Designing a nanobody against Microvirga glutathione peroxidase

The surface this nanobody covers on Microvirga glutathione peroxidase is made of short strands and an adjoining loop, mixing positively charged side chains with hydrophobic ones. All structures and binding outcomes here are computer predictions, not measurements.

Target sequence, possibly one domain of the protein: MTDTLPDRLSSNPDSPFYNEELLAKGVGIRFNGTEKTNVDEYCVSEGWVRVTAGNAKDRFGNPMTIKLKGKVEPYLQTKA

Starting nanobody: EVQLQESGGGLVQAGGSLRLSCAASGRTSSIYYMGWFRQAPGKEREFVAEISWSGGSTYYADSVKGRFTISRDNAKNTVYLQMNSLKPEDTAVYYCAAELTDYVEWSYWGQGTQVTVSS

The predicted pose of the binder on its target:
């Protein structure tokens, strides 16, 4: 059982980067030095996060997402 | 690769109008959709409007529906956002974005243009 976060992690169950066990522990993201919420997927080595864009739906009825490039620092959220 | 350049931002009084432009260059033949997003300081970037490149289908966020109109000029590789009845809450940096046919995702962005709506 590993508590280290991978280079890439997705909350989409259909993604090869999905990991339910890690997601259940709570994953936080710092993006360009600032806490970023509503991150659907990240990649540290390629330097991007995928986030939702408000309440909009895309053309397929899924929550609309956008990909932002920058410095990605994922971390596990631990209980106090 | 696609490069996007926004223009037309500025300071306007509430109730006023502005028209933003976004010129695309590079792999423009691969453009699938163009759109506008906005981000106020300390807030997440939010969707504003989108238009399909070949069909001209449009879609708007509820907060701007009826006030903003997206349009395109494919000969100039340019998309426009006509913003009417502006409110102080519309104050933000407005970003042009593109989706390409070989990667359907909002991942190409301009530098942004500031829109400030004073009361």
């Amino acid at each position: 059982m590993t508590d280290t976060l991978p280079d890439r992690l997705s909350s989409n169950p259909d993604s090869p980067f999905y990991n339910e066990e890690l997601l259940a522990k709570g994953v936080g993201i710092r993006f360009n030095g600032t806490e970023k919420t509503n991150v659907d997927e990240y990649c540290v080595s390629e330097g991007w996060v995928r986030v939702t864009a408000g309440n909009a739906k895309d053309r397929f009825g899924n929550p609309m997402t956008i990909k932002l490039k920058g410095k990605v620092e994922p971390y596990l959220q631990t209980k106090a | 690769e696609v490069q996007l350049q926004e223009s037309g931002g500025g300071l306007v009084q509430a109730g006023g109008s502005l028209r933003l432009s976004c010129a695309a260059s590079g792999r423009t033949s691969s453009i699938y959709y163009m759109g506008w997003f906005r981000q106020a300081p300390g807030k997440e970037r939010e969707f504003v409007a989108e238009i399909s490149w070949s069909g001209g289908s449009t879609y708007y966020a509820d907060s701007v529906k009826g006030r903003f109109t997206i349009s395109r000029d494919n000969a100039k590789n340019t998309v426009y956002l006509q913003m009417n009845s502006l409110k102080p809450e519309d104050t933000a940096v407005y970003y042009c974005a593109a989706e390409l046919t070989d990667y359907v995702e909002w991942s190409y962005w301009g530098q942004g243009t500031q829109v400030t709506v004073s009361s």

Numbering is sequential along each chain, with no antibody scheme. Initially, the binder's CDR loops meet target Arg59 in the loop and Arg50 and Lys67 on the strands, while its framework rests against target Ala53, Ala56, Met64, Ile66 and Leu68. Every swap is in the binder, and each design is compared with the template, the best design so far.

1. Q: What do Tyr32Trp in CDR1 and Glu99Gln, Val104Tyr and Trp106Val in CDR3 do together? Tyr32 and Val104 graze target Arg59, and Glu99 forms a salt bridge with it. Trp106 lies against target Met64 and Ile66 and pairs its backbone with Lys67. A: The design scores far below the template, with no reliable binding position. Shrinking Trp106 may remove hydrophobic support, though any of the swaps could contribute.

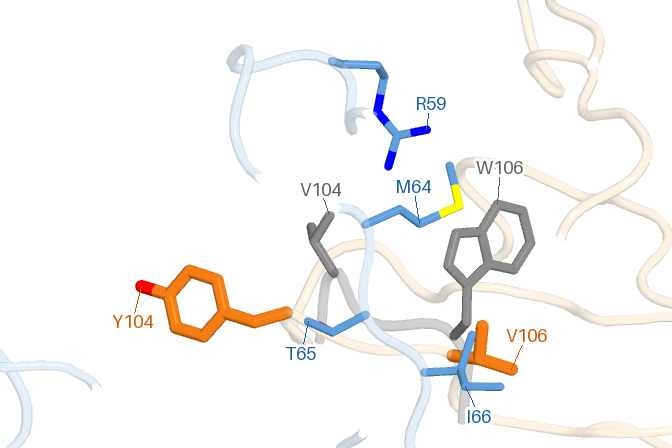
Val104Tyr and Trp106Val, overlaid on the earlier pose near target Arg59, Met64 and Ile66, with old side chains gray, new ones orange and target residues blue. Here and below, any dashes link polar atoms that lie close in one sampled model; the discussion ignores those that don't recur across predictions.

2. Q: How about Glu50Val in CDR2, with Glu99Tyr, Tyr103Glu and Trp106Tyr in CDR3? Both glutamates form salt bridges with target Arg59, Tyr103 hydrogen-bonds to target Lys67, and Trp106 covers target Met64 and Ile66. A: This scores far below the template, and its placement is uncertain. Removing both of the arginine's acidic partners is a plausible cause, as is replacing the tryptophan.

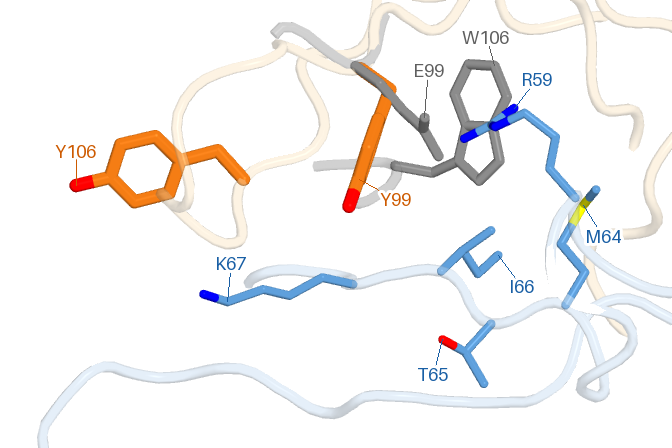
Trp106Tyr and Glu99Tyr, overlaid on the earlier pose near target Arg59, Met64 and Ile66.

3. Q: What follows from Tyr32Asn and Tyr33Phe in CDR1, plus Glu99Tyr and Tyr103Arg? The first three positions respectively brush, press against and pair with target Arg59; Tyr103 bonds to target Lys67. A: It scores below the template. Phe33 still leans on target Arg59, but the other new residues find no lasting partner. Binder Ser57 and Tyr59 gain loop contacts, apparently too little to offset the lost bonds.

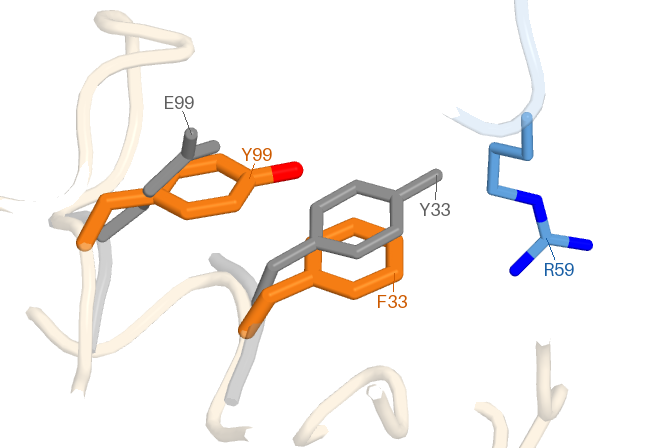
Tyr33Phe and Glu99Tyr beside target Arg59.

4. Q: What does Val104Asn do alone, where valine only skims target Arg59? A: It scores about level with the template, which stays. Asn104 settles against target Phe60, but its amide gains no hydrogen bond, which may explain why little changes.

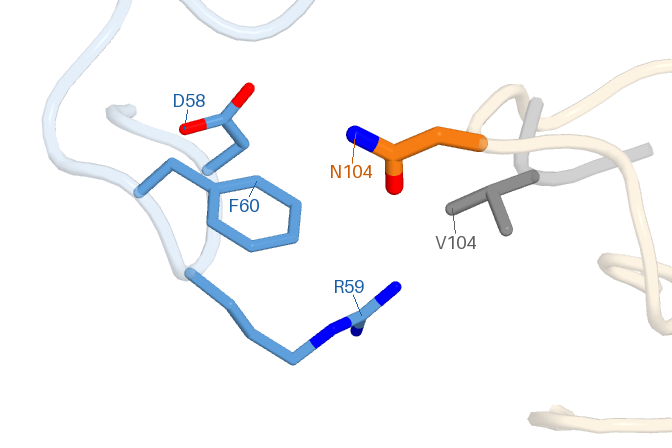
Val104Asn beside target Asp58, Arg59 and Phe60.

5. Q: What of Tyr32Ile, Tyr103Gln, Trp106Leu and Ser107Ala? Tyr32 grazes target Arg59, Tyr103 and CDR3's Ser107 meet target Lys67, and Trp106 rests on target Met64 and Ile66. A: The result scores far below the template, without a dependable pose. Leucine is hydrophobic but may be too small to replace tryptophan; the other swaps cloud that inference.

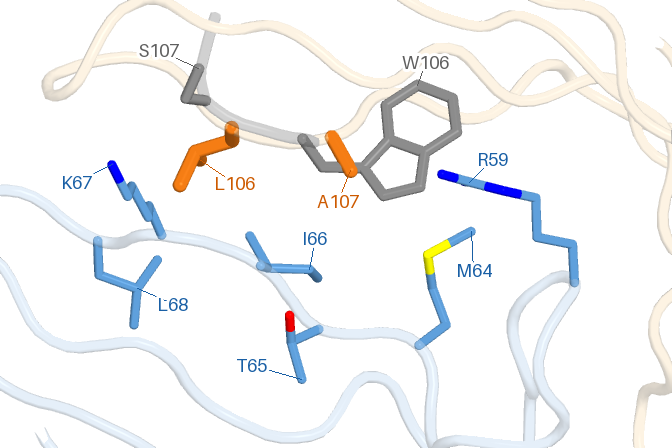
Trp106Leu and Ser107Ala near target Met64, Ile66 and Lys67.

6. Q: How do Tyr33Asp, Tyr59His in CDR2, Glu99Gln and Tyr103Asn fare? Tyr33 and Glu99 engage target Arg59, binder Tyr59 brushes target Lys57, and Tyr103 bonds to target Lys67. A: They score below the template. Asp33 forms a salt bridge with target Arg59, and His59 bonds to the backbone of target Lys57. However, Gln99 and Asn103 sit idle and Glu50 loses its salt bridge, so the losses seem to outweigh the gains.

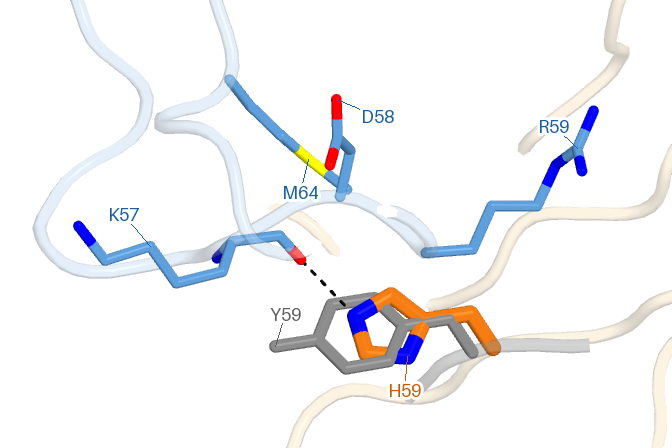
Tyr59His beside target Lys57, Asp58 and Arg59.

7. Q: What happens with Tyr103Asp, replacing the tyrosine that hydrogen-bonds to target Lys67? A: The design scores above the template and takes its place. Asp103 makes no steady contact, while framework Glu44 gains a salt bridge with target Lys36 and framework Phe37 leaves target Ala53. Added negative charge may suit this basic surface, though direct contacts do not explain the gain.

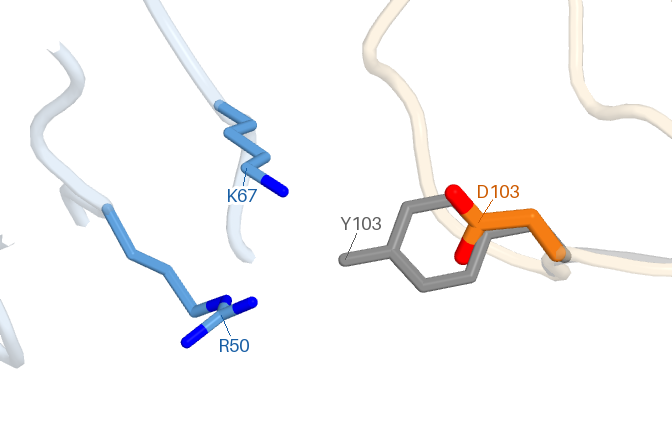
Tyr103Asp near target Arg50 and Lys67.

8. Q: And Glu99Tyr, Glu105Pro and Trp106Leu, all in CDR3? Glu99 pairs with target Arg59, Glu105 with target Arg50 and Lys67, and Trp106 covers target Met64 and Ile66. A: Together they score far below the template, and no convincing complex emerges. Lost charges, a smaller hydrophobic side chain and proline's constrained backbone could each be responsible.

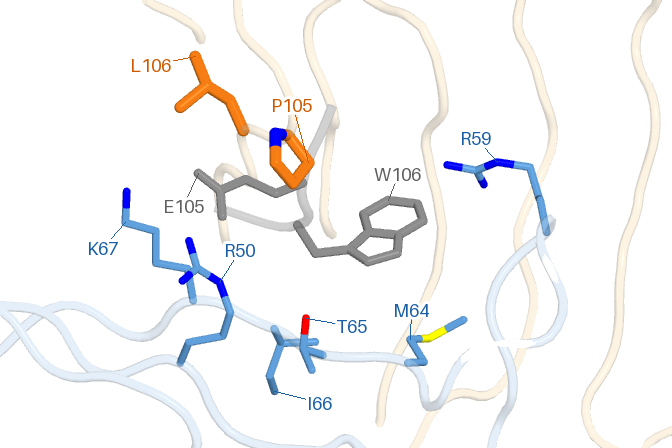
Trp106Leu and Glu105Pro, overlaid on the earlier pose near target Arg50, Met64, Ile66 and Lys67.

9. Q: What comes of the CDR3 swaps Leu100Val, Val104Asn and Ser107Asp? Leu100 has no regular partner, Val104 skims target Arg59, and Ser107 rests on target Lys67. A: This set scores above the template, and all three are carried forward. Asn104 hydrogen-bonds to target Asp58 and lies against Phe60, while Val100 and Asp107 make no lasting contact. Binder Phe47 and Tyr59 gain bonds to the target backbone as Trp106 loses contacts, suggesting a shift toward the loop. Val104Asn was neutral alone, so its surroundings probably matter.

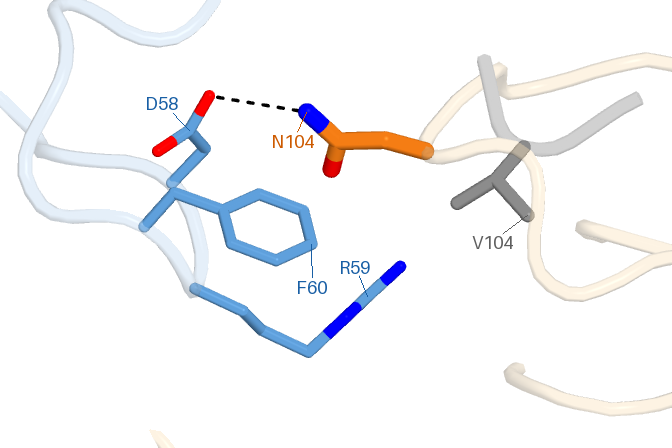
Val104Asn with target Asp58, Arg59 and Phe60.

10. Q: Where do Tyr32Lys, Glu99Gln and the CDR2 swaps Ser57Asp and Tyr59Ile lead? Tyr32 and Ser57 lack steady partners, binder Tyr59 meets target Ala56 and Lys57, and Glu99 pairs with target Arg59. A: Scoring above the template, this design replaces it. Ile59 presses against target Arg59, which now hydrogen-bonds to binder Gln99, Tyr33 and Asn104; Lys32 and Asp57 remain free. Enclosing the arginine may compensate for the lost salt bridge, though no single swap can be credited.

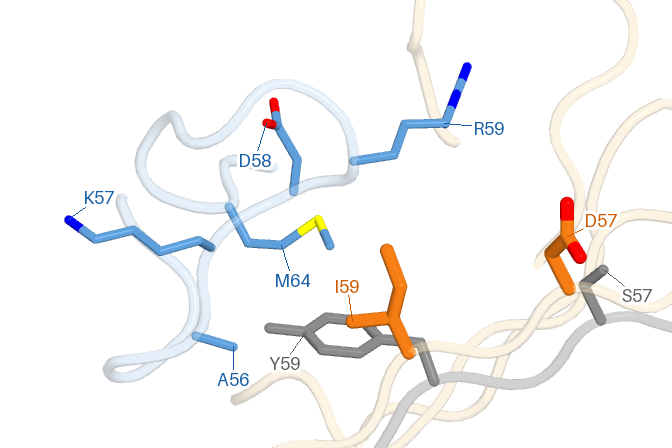
Tyr59Ile and Ser57Asp near target Ala56, Lys57 and Arg59.

11. Q: What about Ile59Tyr, Gln99Ala, Asn104Gly and Trp106Phe? The first three positions surround target Arg59, Asn104 also meets target Asp58 and Phe60, and Trp106 now rests on target Met64. A: The design scores far below the template. Tyr59 and Gly104 only graze the arginine, and Ala99 and Phe106 lose contact. Both the polar network and the hydrophobic support appear to suffer.

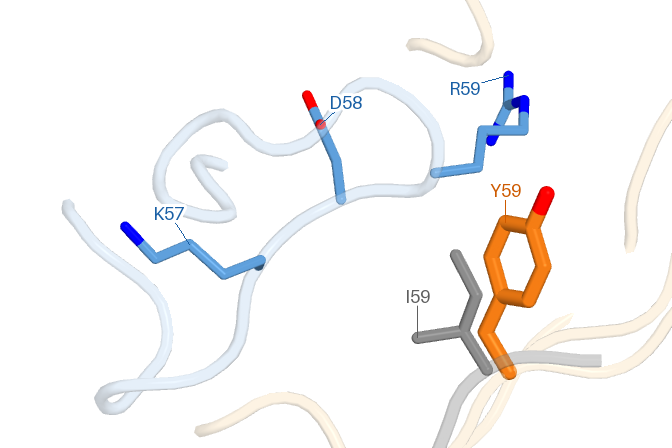
Ile59Tyr beside target Lys57, Asp58 and Arg59.

12. Q: What does Trp106Leu do by itself, at the position touching target Met64? A: It scores far below the template, leaving no trustworthy pose. This isolates the tryptophan's importance: its broad ring system may fill space or brace CDR3 in a way smaller residues cannot.

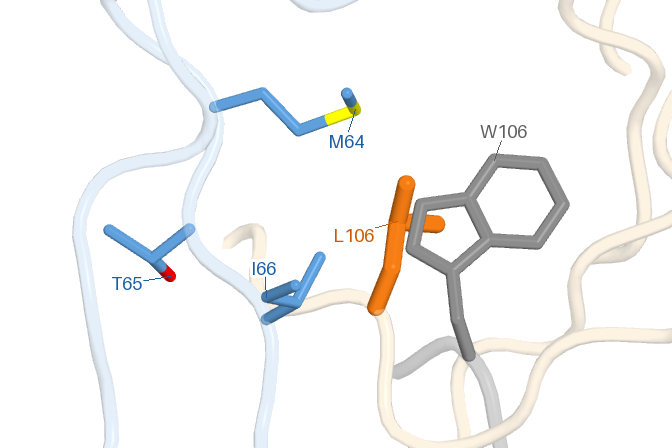
Trp106Leu near target Met64, Thr65 and Ile66.

13. Q: How do Glu50Asp, Gln99Asp and Asn104Val compare? All three original residues bond to target Arg59, and Asn104 also bonds to target Asp58. A: They score far below the template. Asp99 gains a salt bridge with the arginine, but Asp50, probably too short, merely brushes target Met64. Val104 touches target Asp58 and Phe60 without the amide's hydrogen bonds.

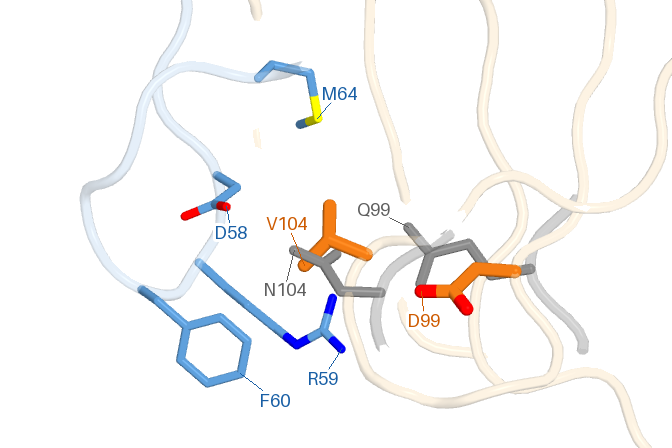
Asn104Val and Gln99Asp near target Asp58, Arg59 and Phe60.

14. Q: What results from Tyr33Gly, Glu50Met and Asn104Pro, at three positions that bond to target Arg59? A: The combination scores far below the template and has no well-defined placement. None of the new side chains can replace those polar bonds, which is the likely problem.

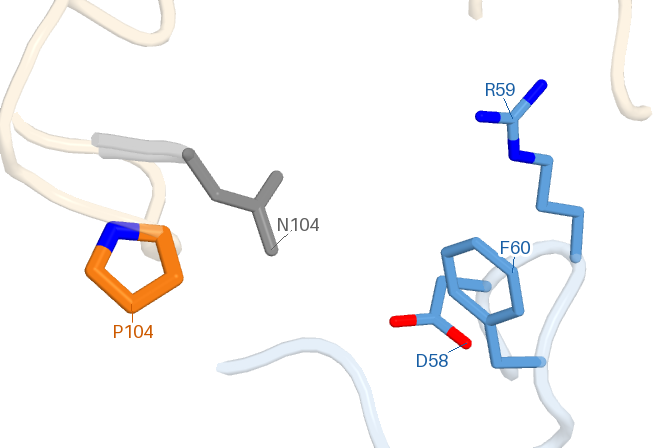
Asn104Pro near target Asp58, Arg59 and Phe60.

15. Q: What about Ser52Arg in CDR2, with Ile59Tyr, Gln99Glu and Asn104Val? Ser52 has no stable partner, while the others contact target Arg59. A: This scores far below the template, although binder Glu99 and Asp102 both form salt bridges with that arginine. Tyr59 turns to target Lys57, Val104 only packs, and Arg52 finds no partner. Extra salt bridges seem unable to cover the lost fit or the added positive charge.

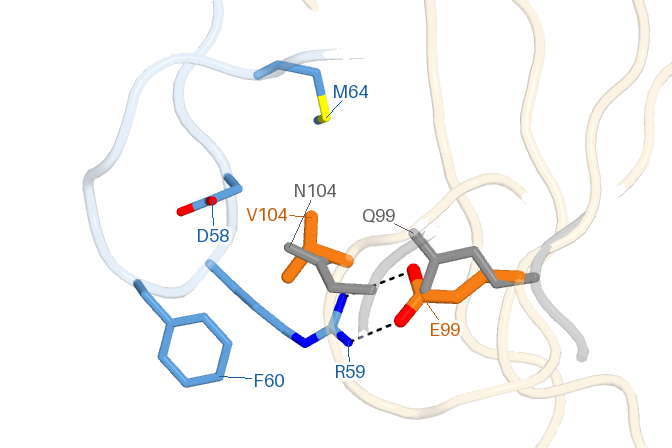
Asn104Val and Gln99Glu near target Asp58, Arg59 and Phe60.

16. Q: How does the set Ser52Lys, Ile59Tyr, Gln99Ile and Asn104Gly perform? Again Ser52 is free and the other three meet target Arg59. A: It scores below the template. Lys52 stays unengaged, Tyr59 contacts target Ala56 and Lys57, and Ile99 hardly reaches the arginine. Gly104 bonds to it through the backbone, perhaps a partial substitute for the missing amides.

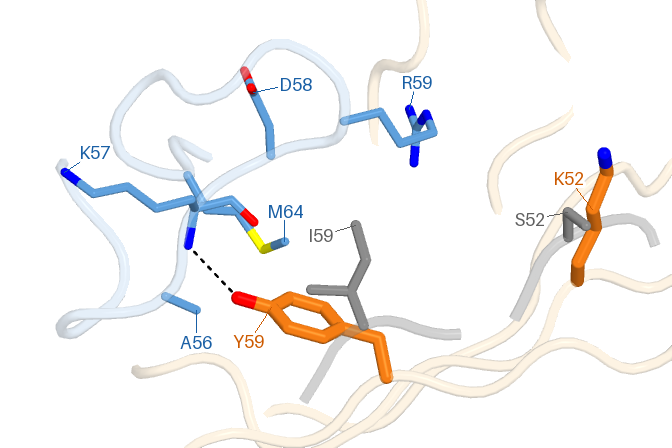
Ile59Tyr and Ser52Lys near target Ala56, Lys57 and Arg59.

17. Q: What do Tyr33Ile, Glu50Leu and Asn104Tyr bring in place of three bonding partners of target Arg59? A: The design scores far below the template, with no credible pose. Isoleucine and leucine offer the arginine's charged tip nothing, and tyrosine may crowd the loop.

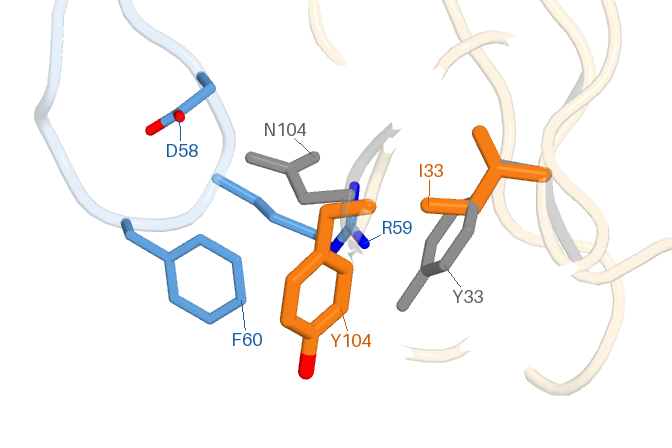
Asn104Tyr and Tyr33Ile, overlaid on the earlier pose near target Asp58, Arg59 and Phe60.

18. Q: What follows Tyr33Ser, Glu50Ile and Glu105Asp? Tyr33 and Glu50 hold target Arg59, and Glu105 pairs with target Arg50. A: The trio scores far below the template, and the docking is unresolved. Target Arg59 loses a ring and an acid, while Asp105 may fall short of target Arg50.

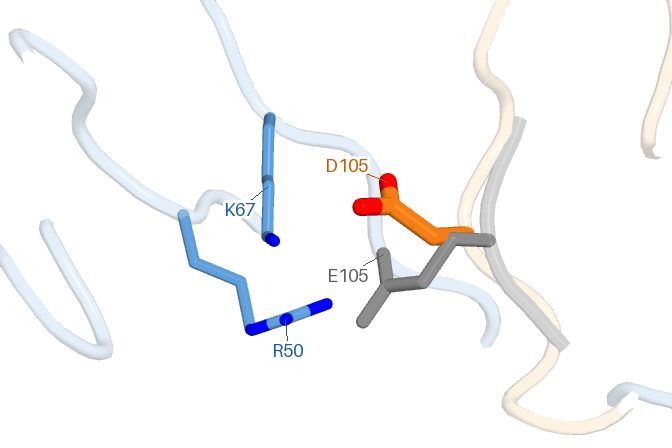
Glu105Asp, overlaid on the earlier pose near target Arg50 and Lys67.

19. Q: And Tyr33Gln, Glu50Trp and Glu105Tyr, at the same positions facing target Arg59 and Arg50? A: These score far below the template, with no settled arrangement. Aromatic rings can stack on arginine, but here they probably cannot replace the glutamates' charge or fit their space.

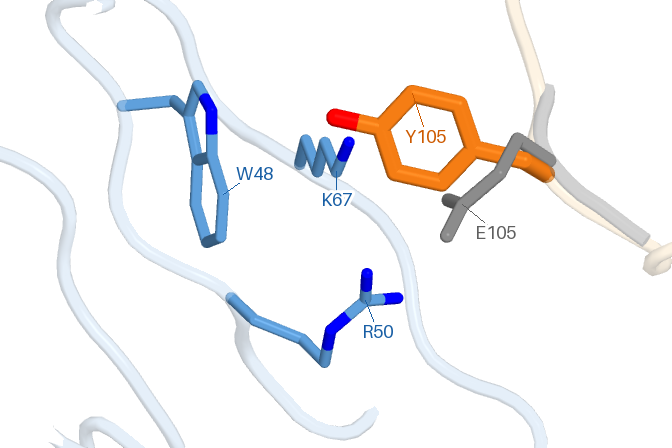
Glu105Tyr, overlaid on the earlier pose near target Trp48, Arg50 and Lys67.

The best overall is design 10, which scores far above the start. It carries Tyr32Lys, Ser57Asp, Tyr59Ile, Glu99Gln, Leu100Val, Tyr103Asp, Val104Asn and Ser107Asp, and its interface is predicted with confidence.

Final nanobody: EVQLQESGGGLVQAGGSLRLSCAASGRTSSIKYMGWFRQAPGKEREFVAEISWSGGDTIYADSVKGRFTISRDNAKNTVYLQMNSLKPEDTAVYYCAAQVTDDNEWDYWGQGTQVTVSS

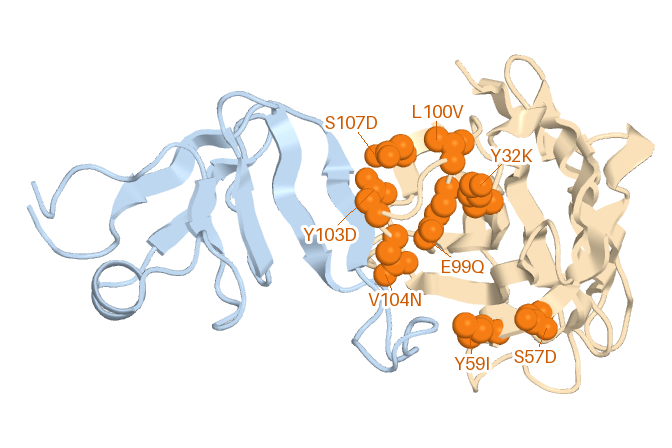
The final complex, with the target pale blue, the binder pale orange and side chains that differ from the start as orange spheres.

The predictions favor a binder that surrounds target Arg59, using glutamate at 50 for charge, tyrosine at 33 for packing and hydrogen bonding, isoleucine at 59 for packing, and amides at 99 and 104. Asn104 also reaches target Asp58 and Phe60. These preferences come mostly from combined swaps; the clearest individual evidence supports tryptophan at 106, against target Met64, and aspartate over tyrosine at 103.

Around this core, binder Glu105 and Glu44 supply acids for target Arg50 and Lys36, while framework Phe37, Arg45, Phe47 and Trp109 cover target Ala53, Ala56, Met64 and Ile66. The predictions argue against shrinking Trp106, shortening or neutralizing Glu50 and Glu105, and giving up the fit around target Arg59 merely to add a salt bridge.